The target is a cupin domain-containing protein from Nocardia puris.

Target sequence: MAAPRRGSAHVCAWRLTVAPGREPDAPHVLDRDEIFMVVAGRLDVCGRVLEAGESAVIPAGEPIAVGNPGDEPAVAHVVIAAGFEATMADGSTMSPPWAR

Starting nanobody, numbered sequentially along the chain: EVQLQASGGGFVQPGGSLRLSCAASGYIDDLTVVGWFRQAPGKEREFVSAILWADSDYTYYADSVKGRFTISRDNSKNTVYLQMNSLRAEDTATYYCAPGSWWSGYSNVKSYKYWGQGTQVTVSS

Predicted structure:
């Protein structure tokens, strides 16, 4: 994992594991582009299903919701610029703890 | 799907302590929070505490329980605990644990699904 508190001043990166069959949550919006790079399984990113080896960019300002339509865990590496803020479905904003 | 089962309730006197357990079965992912809620008869189910499954350093508490309750996760088991200290009569309720998503609001009862059986906590002289 990379983040400002771990020596990466400009970039956050982490491994995201999503359970088999997980339905997408209410969407949120980030103020930075977010990159998903699928390592294993199948990841539903905003209605687009990515297989292992595939990637997607969700531009800043676009709604994000993540799920897993498959029967196996999905694993992705996720990258986003440090210091990002999220806007939740209810309009509130927050900085996730893994982003700092 | 993740299933959570609350246990460990009982009768205690005011000022006493009790530890609740929330045993999980199934695969728990990095988006999951485990939340504790409680419901007294005739009242709405209310938020008590939550913990991010992926990183147990991220814990959340309702103001009414801060400093008295501690939520934790046993890394060697799929179990979340709620240590309840300095119990008061108003803590009397059925306690439930349920899986939720951090992105959907960890304290919002509507963002939690798959409620299991609760466990009764009664604080009485």
């Amino acid at each position: 994992m990379a983040a400002p508190r771990r020596g990466s001043a400009h970039v956050c990166a982490w491994r995201l594991t999503v359970a088999p069959g997980r339905e997408p949550d209410a969407p949120h919006v980030l103020d930075r582009d977010e990159i998903f790079m699928v390592v294993a399984g199948r990841l539903d990113v905003c209605g687009r299903v990515l297989e292992a080896g595939e990637s997607a960019v969700i531009p800043a300002g676009e709604p994000i919701a993540v799920g897993n339509p498959g029967d196996e865990p999905a694993v992705a590496h996720v990258v986003i610029a440090a210091g990002f803020e999220a806007t939740m479905a209810d309009g509130s904003t927050m900085s996730p703890p893994w982003a700092r | 799907e993740v299933q959570l089962q609350a246990s460990g309730g009982g009768f205690v006197q005011p000022g006493g302590s009790l530890r609740l357990s929330c045993a999980a079965s199934g695969y728990i992912d990095d988006l999951t929070v485990v939340g504790w809620f409680r419901q007294a008869p005739g009242k709405e189910r209310e938020f008590v505490s939550a913990i991010l499954w992926a990183d147990s350093d991220y814990t959340y508490y309702a103001d009414s329980v801060k400093g008295r309750f501690t939520i934790s996760r046993d890394n060697s088991k799929n179990t979340v605990y709620l240590q309840m200290n300095s119990l008061r009569a108003e803590d009397t309720a059925t306690y439930y644990c349920a899986p939720g998503s951090w992105w959907s609001g960890y304290s919002n009862v509507k963002s939690y699904k798959y409620w299991g059986q609760g466990t009764q906590v009664t604080v009485s002289s």

All structures and binding effects here are computed, not measured.

## Step 1: S101A

The binder's S101, in CDR3, hydrogen-bonds to target R22 and D25. Is the predicted result of S101A a stronger binder, a weaker one, or no change?

Essentially no change, so serine stays. Alanine rests against D25 without those bonds, suggesting that they contribute little.

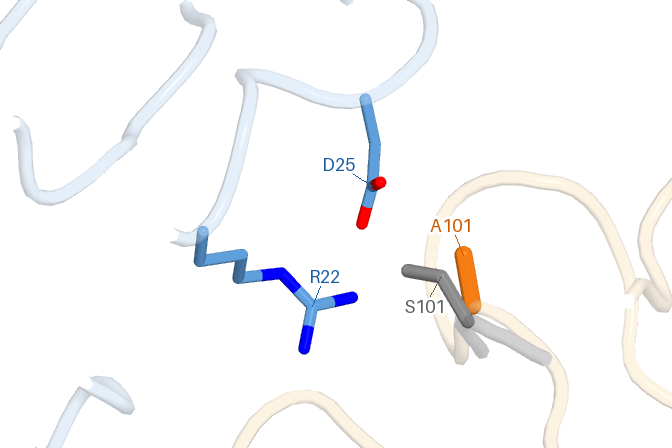
S101A near target R22 and D25, with the old side chain gray, the new one orange and target residues blue. Here and below, any dashes link polar atoms that lie close in one sampled model; the text counts only contacts that most of the models share.

## Step 2: L31R and Y58R

In CDR1, L31 packs against target L16, V18 and R22. In CDR2, Y58 touches target P97 and hydrogen-bonds to R5. Does making both arginine disrupt predicted association?

Yes, severely, and no reliable pose emerges. Each mutation puts positive charge near a target arginine, so either could be responsible.

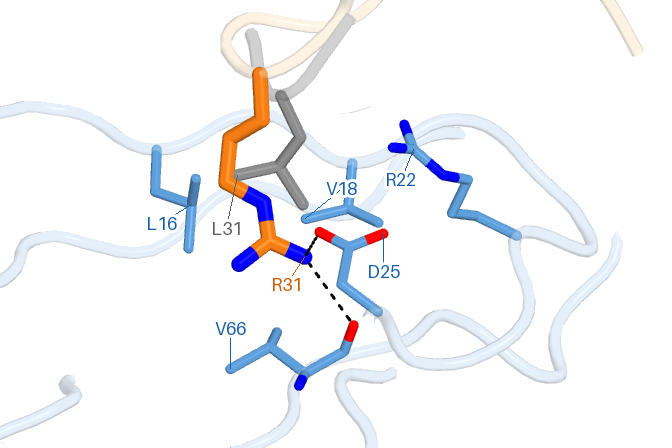
L31R with target L16, V18 and R22.

## Step 3: Y58V

Does Y58V, replacing the tyrosine that contacts target R5 and P97, compromise modelled recognition?

No, recognition improves, and this becomes the best design so far. Valine loses the R5 bond but keeps P97, so a compact nonpolar contact seems sufficient.

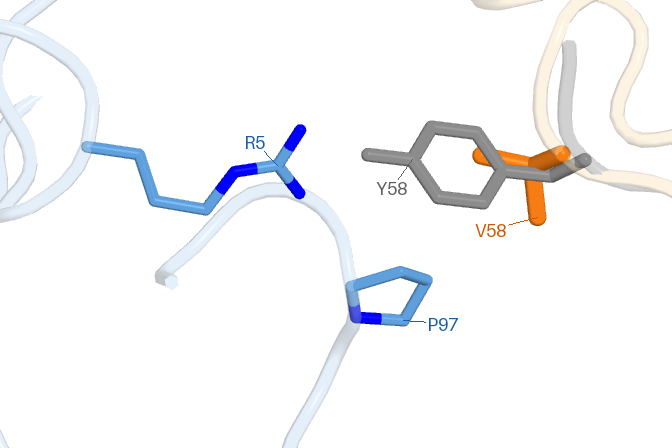
Y58V with target R5 and P97.

## Step 4: Y27W and D29Y

In CDR1, Y27 lies against target T17, A19, P20 and P73. D29 forms a salt bridge with target R22 and hydrogen-bonds to A19's backbone. Do Y27W and D29Y help predicted binding, hurt it, or neither?

They hurt and are dropped. The pose shifts: W27 finds no stable contact, Y29 touches target T17, A19 and P73, and binder D30 loses its bonds to T17. Binder E1 pairs with R22, apparently without making up for the lost polar anchors.

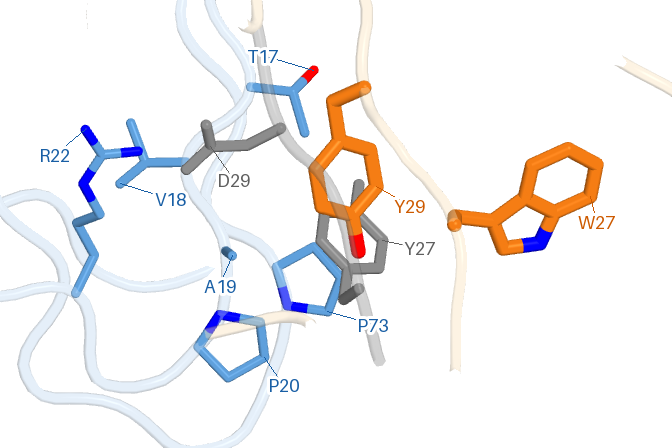
Y27W and D29Y with target T17, A19, R22 and P73.

## Step 5: D30R and L31F

D30 hydrogen-bonds to target T17, including backbone to backbone, while L31 sits against target L16, V18 and R22. Which way do D30R and L31F shift predicted affinity?

Sharply downward, with no dependable pose. Charge reversal or added bulk may disturb CDR1's fit along the target strand, but the effects cannot be separated.

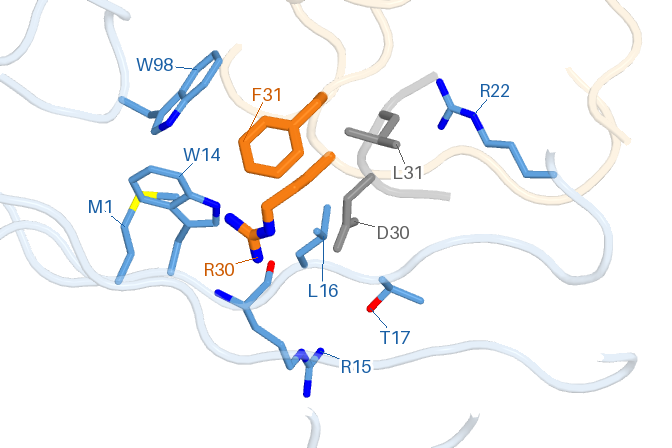
D30R and L31F with target L16, T17 and R22.

## Step 6: Y27R and L31R

Y27 covers the target patch around A19 and P73, and L31 the one around L16 and V18. What happens to modelled recognition when both become arginine?

It suffers greatly, and the pair is discarded. R27 touches only P73, and R31 only L16. These largely nonpolar patches probably accommodate charge poorly.

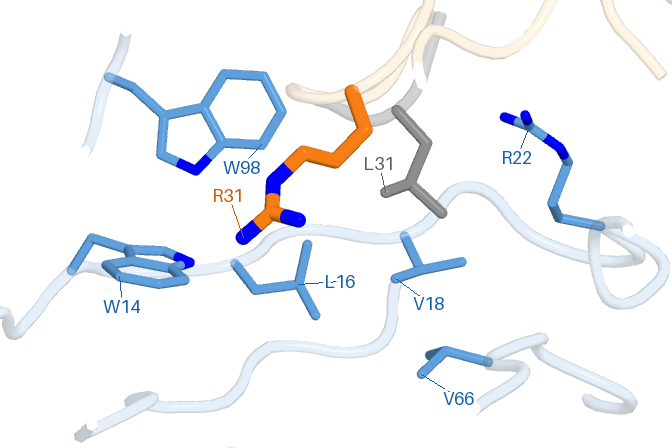
L31R with target L16, V18 and R22.

## Step 7: L52F and W102F

L52 in CDR2 touches target W98, while W102 in CDR3 spans target M88, M94 and P96 through W98. Should L52F with W102F give a stronger binder, a weaker one, or no change?

A stronger binder is predicted, and both mutations are kept. F52 meets W98, F102 retains M88, M94 and W98, and binder V58 and L31 gain target W98 and V66, respectively. The phenyl rings may fit this hydrophobic surface better, though neither can be credited alone.

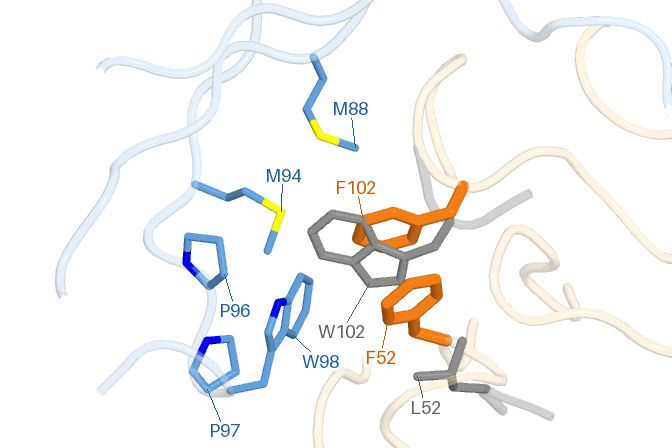
L52F and W102F with target M88, M94 and W98.

## Step 8: D55E

D55 in CDR2 only grazes target R5, P97 and W98. Does D55E disrupt computed association?

No, it is about the same, so aspartate stays. Glutamate reaches W98, but binder S104 loses a hydrogen bond to target A26's backbone, perhaps offsetting any gain.

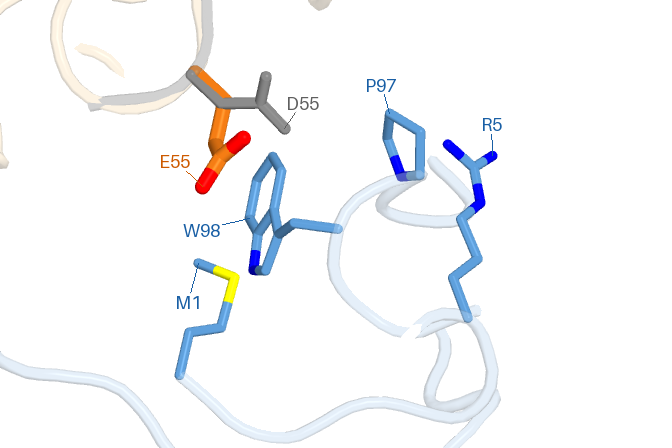
D55E with target R5, P97 and W98.

## Step 9: L31N and W103L

L31 contacts target L16, V18, R22 and V66. W103 in CDR3 nestles among target H28, A86, M88 and W98, with a backbone bond to A89. Do L31N and W103L compromise predicted recognition?

Yes, badly, leaving no trustworthy pose. One side chain turns polar and the other shrinks, probably weakening hydrophobic packing in both loops.

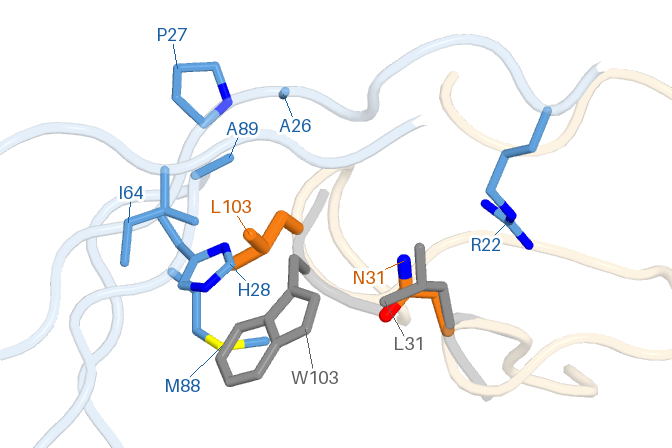
L31N and W103L, laid onto the earlier pose, with target R22, H28 and M88.

## Step 10: D55V and F102W

D55 brushes target R5, P97 and W98, and F102 packs against target M88, M94 and W98. Are D55V and F102W helpful, harmful or neutral for predicted binding?

Harmful, so neither is kept. V55 touches W98, but W102 contacts only M94 and P96, and S104's bond to target A26 disappears. This hints that phenylalanine fits position 102 better, though D55V may contribute.

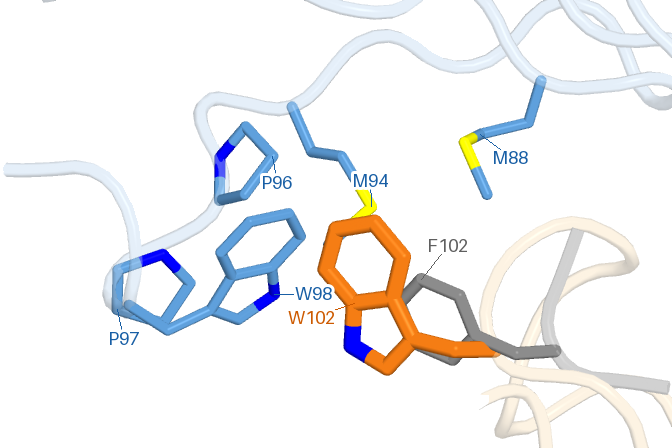
F102W with target M88, M94, P96 and W98.

## Step 11: Y27L and D55F

Y27 rests on target A19, P20 and P73, while D55 makes only glancing contacts around target W98. In which direction do Y27L and D55F move predicted affinity?

Upward, giving a new best design so far. L27 keeps A19 and P73, and F55 packs against target M1, W14 and W98. Binder D30 also gains target L16, and W103 gains target L30. Replacing a charge with a ring between tryptophans plausibly helps, although Y27L may share the credit.

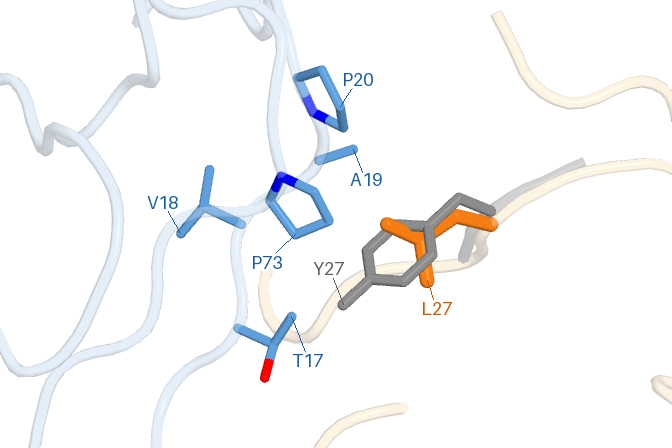
Y27L with target A19, P20 and P73.

## Step 12: D29Y and L31E

D29 bonds to target A19 and R22, and L31 lies against target L16, V18, R22 and V66. How do D29Y and L31E affect modelled recognition?

It suffers heavily, and no convincing pose is found. Tyrosine cannot form the salt bridge, and glutamate probably sits poorly among nonpolar residues, despite nearby R22.

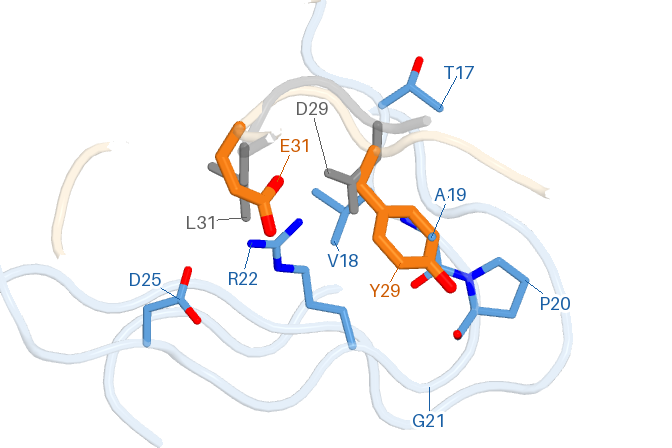
D29Y and L31E, laid onto the earlier pose, with target V18, A19 and R22.

## Step 13: G105F

G105 in CDR3 scarcely reaches target M88 and D90. Does G105F predict a stronger binder, a weaker one, or no change?

A weaker one, so glycine stays. F105 contacts target M94, but binder F102 loses M88 and M94, and W103 loses its backbone bond to A89. The new ring seems to displace its neighbors.

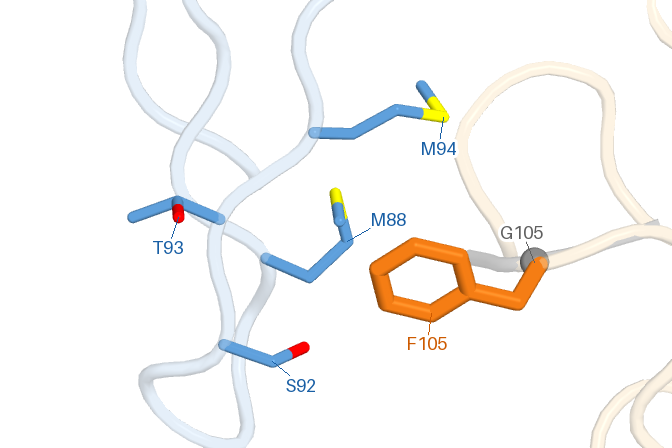
G105F with target M88 and M94, the old binder laid onto the new pose.

## Step 14: D29G and F102I

D29 holds target V18, A19 and R22, while F102 meets target M88, M94 and W98. Do D29G and F102I disrupt predicted association?

Yes, greatly. G29 merely skims T17 and A19, I102 keeps only W98, and binder W103 loses M88 and the A89 bond. Both loops probably loosen their grip.

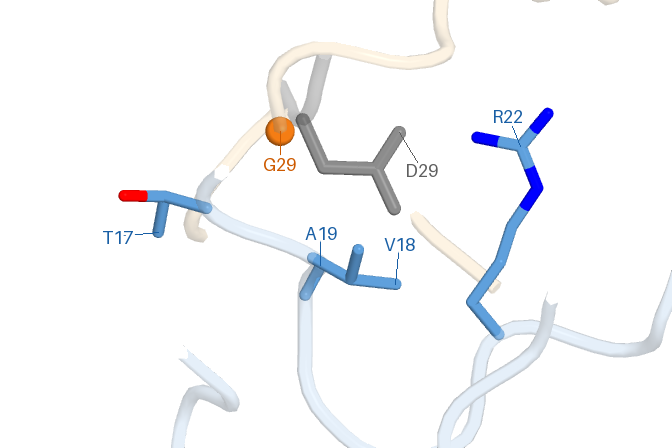
D29G with target T17, A19 and R22.

## Step 15: L31Y and F102Y

L31 packs against target L16, V18, R22 and V66, and F102 against target M88, M94 and W98. Does making both tyrosine compromise computed recognition?

No, it is roughly unchanged, and the best design so far stands. Y31 keeps leucine's partners, so a ring can fit here. Y102 retains only M94, perhaps balanced by a new salt bridge between binder D57 and target R5.

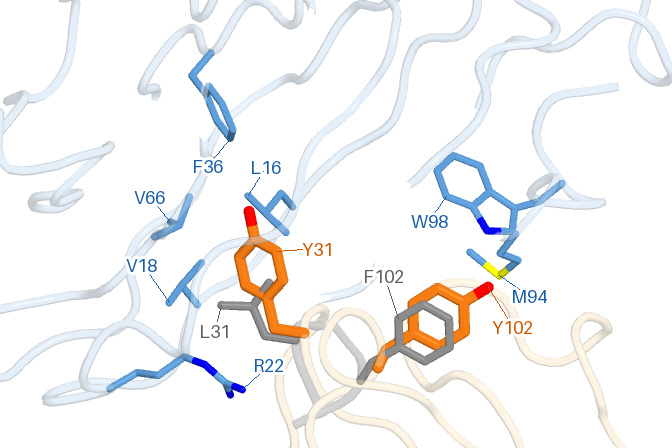
L31Y and F102Y with target L16, V18, V66 and M94.

## Step 16: F55L

F55 contacts target M1, W14 and W98. Does F55L help predicted binding, hurt it, or neither?

It hurts and is not kept. Leucine touches only W98, and new contacts with target P97 elsewhere apparently do not compensate. This isolated mutation suggests that the ring's reach matters.

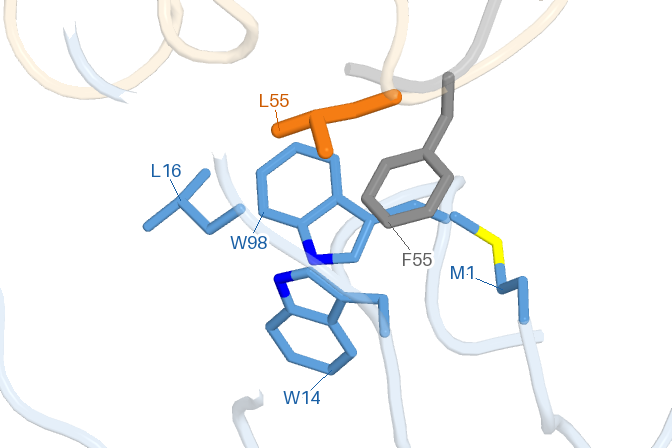
F55L with target M1, W14 and W98.

## What the predictions favor

The overall best design comes from step 11 and carries Y27L, L52F, D55F, Y58V and W102F. Its modelled interface is confident, and it is predicted to bind far better than the start.

Final sequence: EVQLQASGGGFVQPGGSLRLSCAASGLIDDLTVVGWFRQAPGKEREFVSAIFWAFSDVTYYADSVKGRFTISRDNSKNTVYLQMNSLRAEDTATYYCAPGSFWSGYSNVKSYKYWGQGTQVTVSS

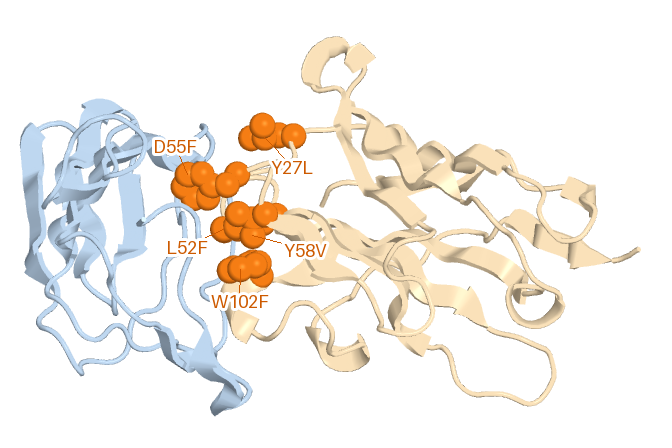
The final complex, target pale blue and binder pale orange, with side chains that differ from the start as orange spheres.

In CDR1, the predictions favor keeping D29 for target R22 and A19, D30 for T17's backbone, and leucine, or possibly tyrosine, at 31 for L16, V18 and V66. Leucine at 27 suffices for A19 and P73.

Around target W98, they favor hydrophobic side chains: phenylalanine at binder positions 52, 55 and 102, valine at 58, and tryptophan at 103. F55 extends to target M1 and W14, while F102 and W103 share M88.

They disfavor leucine at 55 and a bulky ring at 105. On the less certain evidence of paired mutations, they also argue against losing D29, placing arginine in CDR1, putting a charged or small polar residue at 31, and using aliphatic side chains at 102 or 103.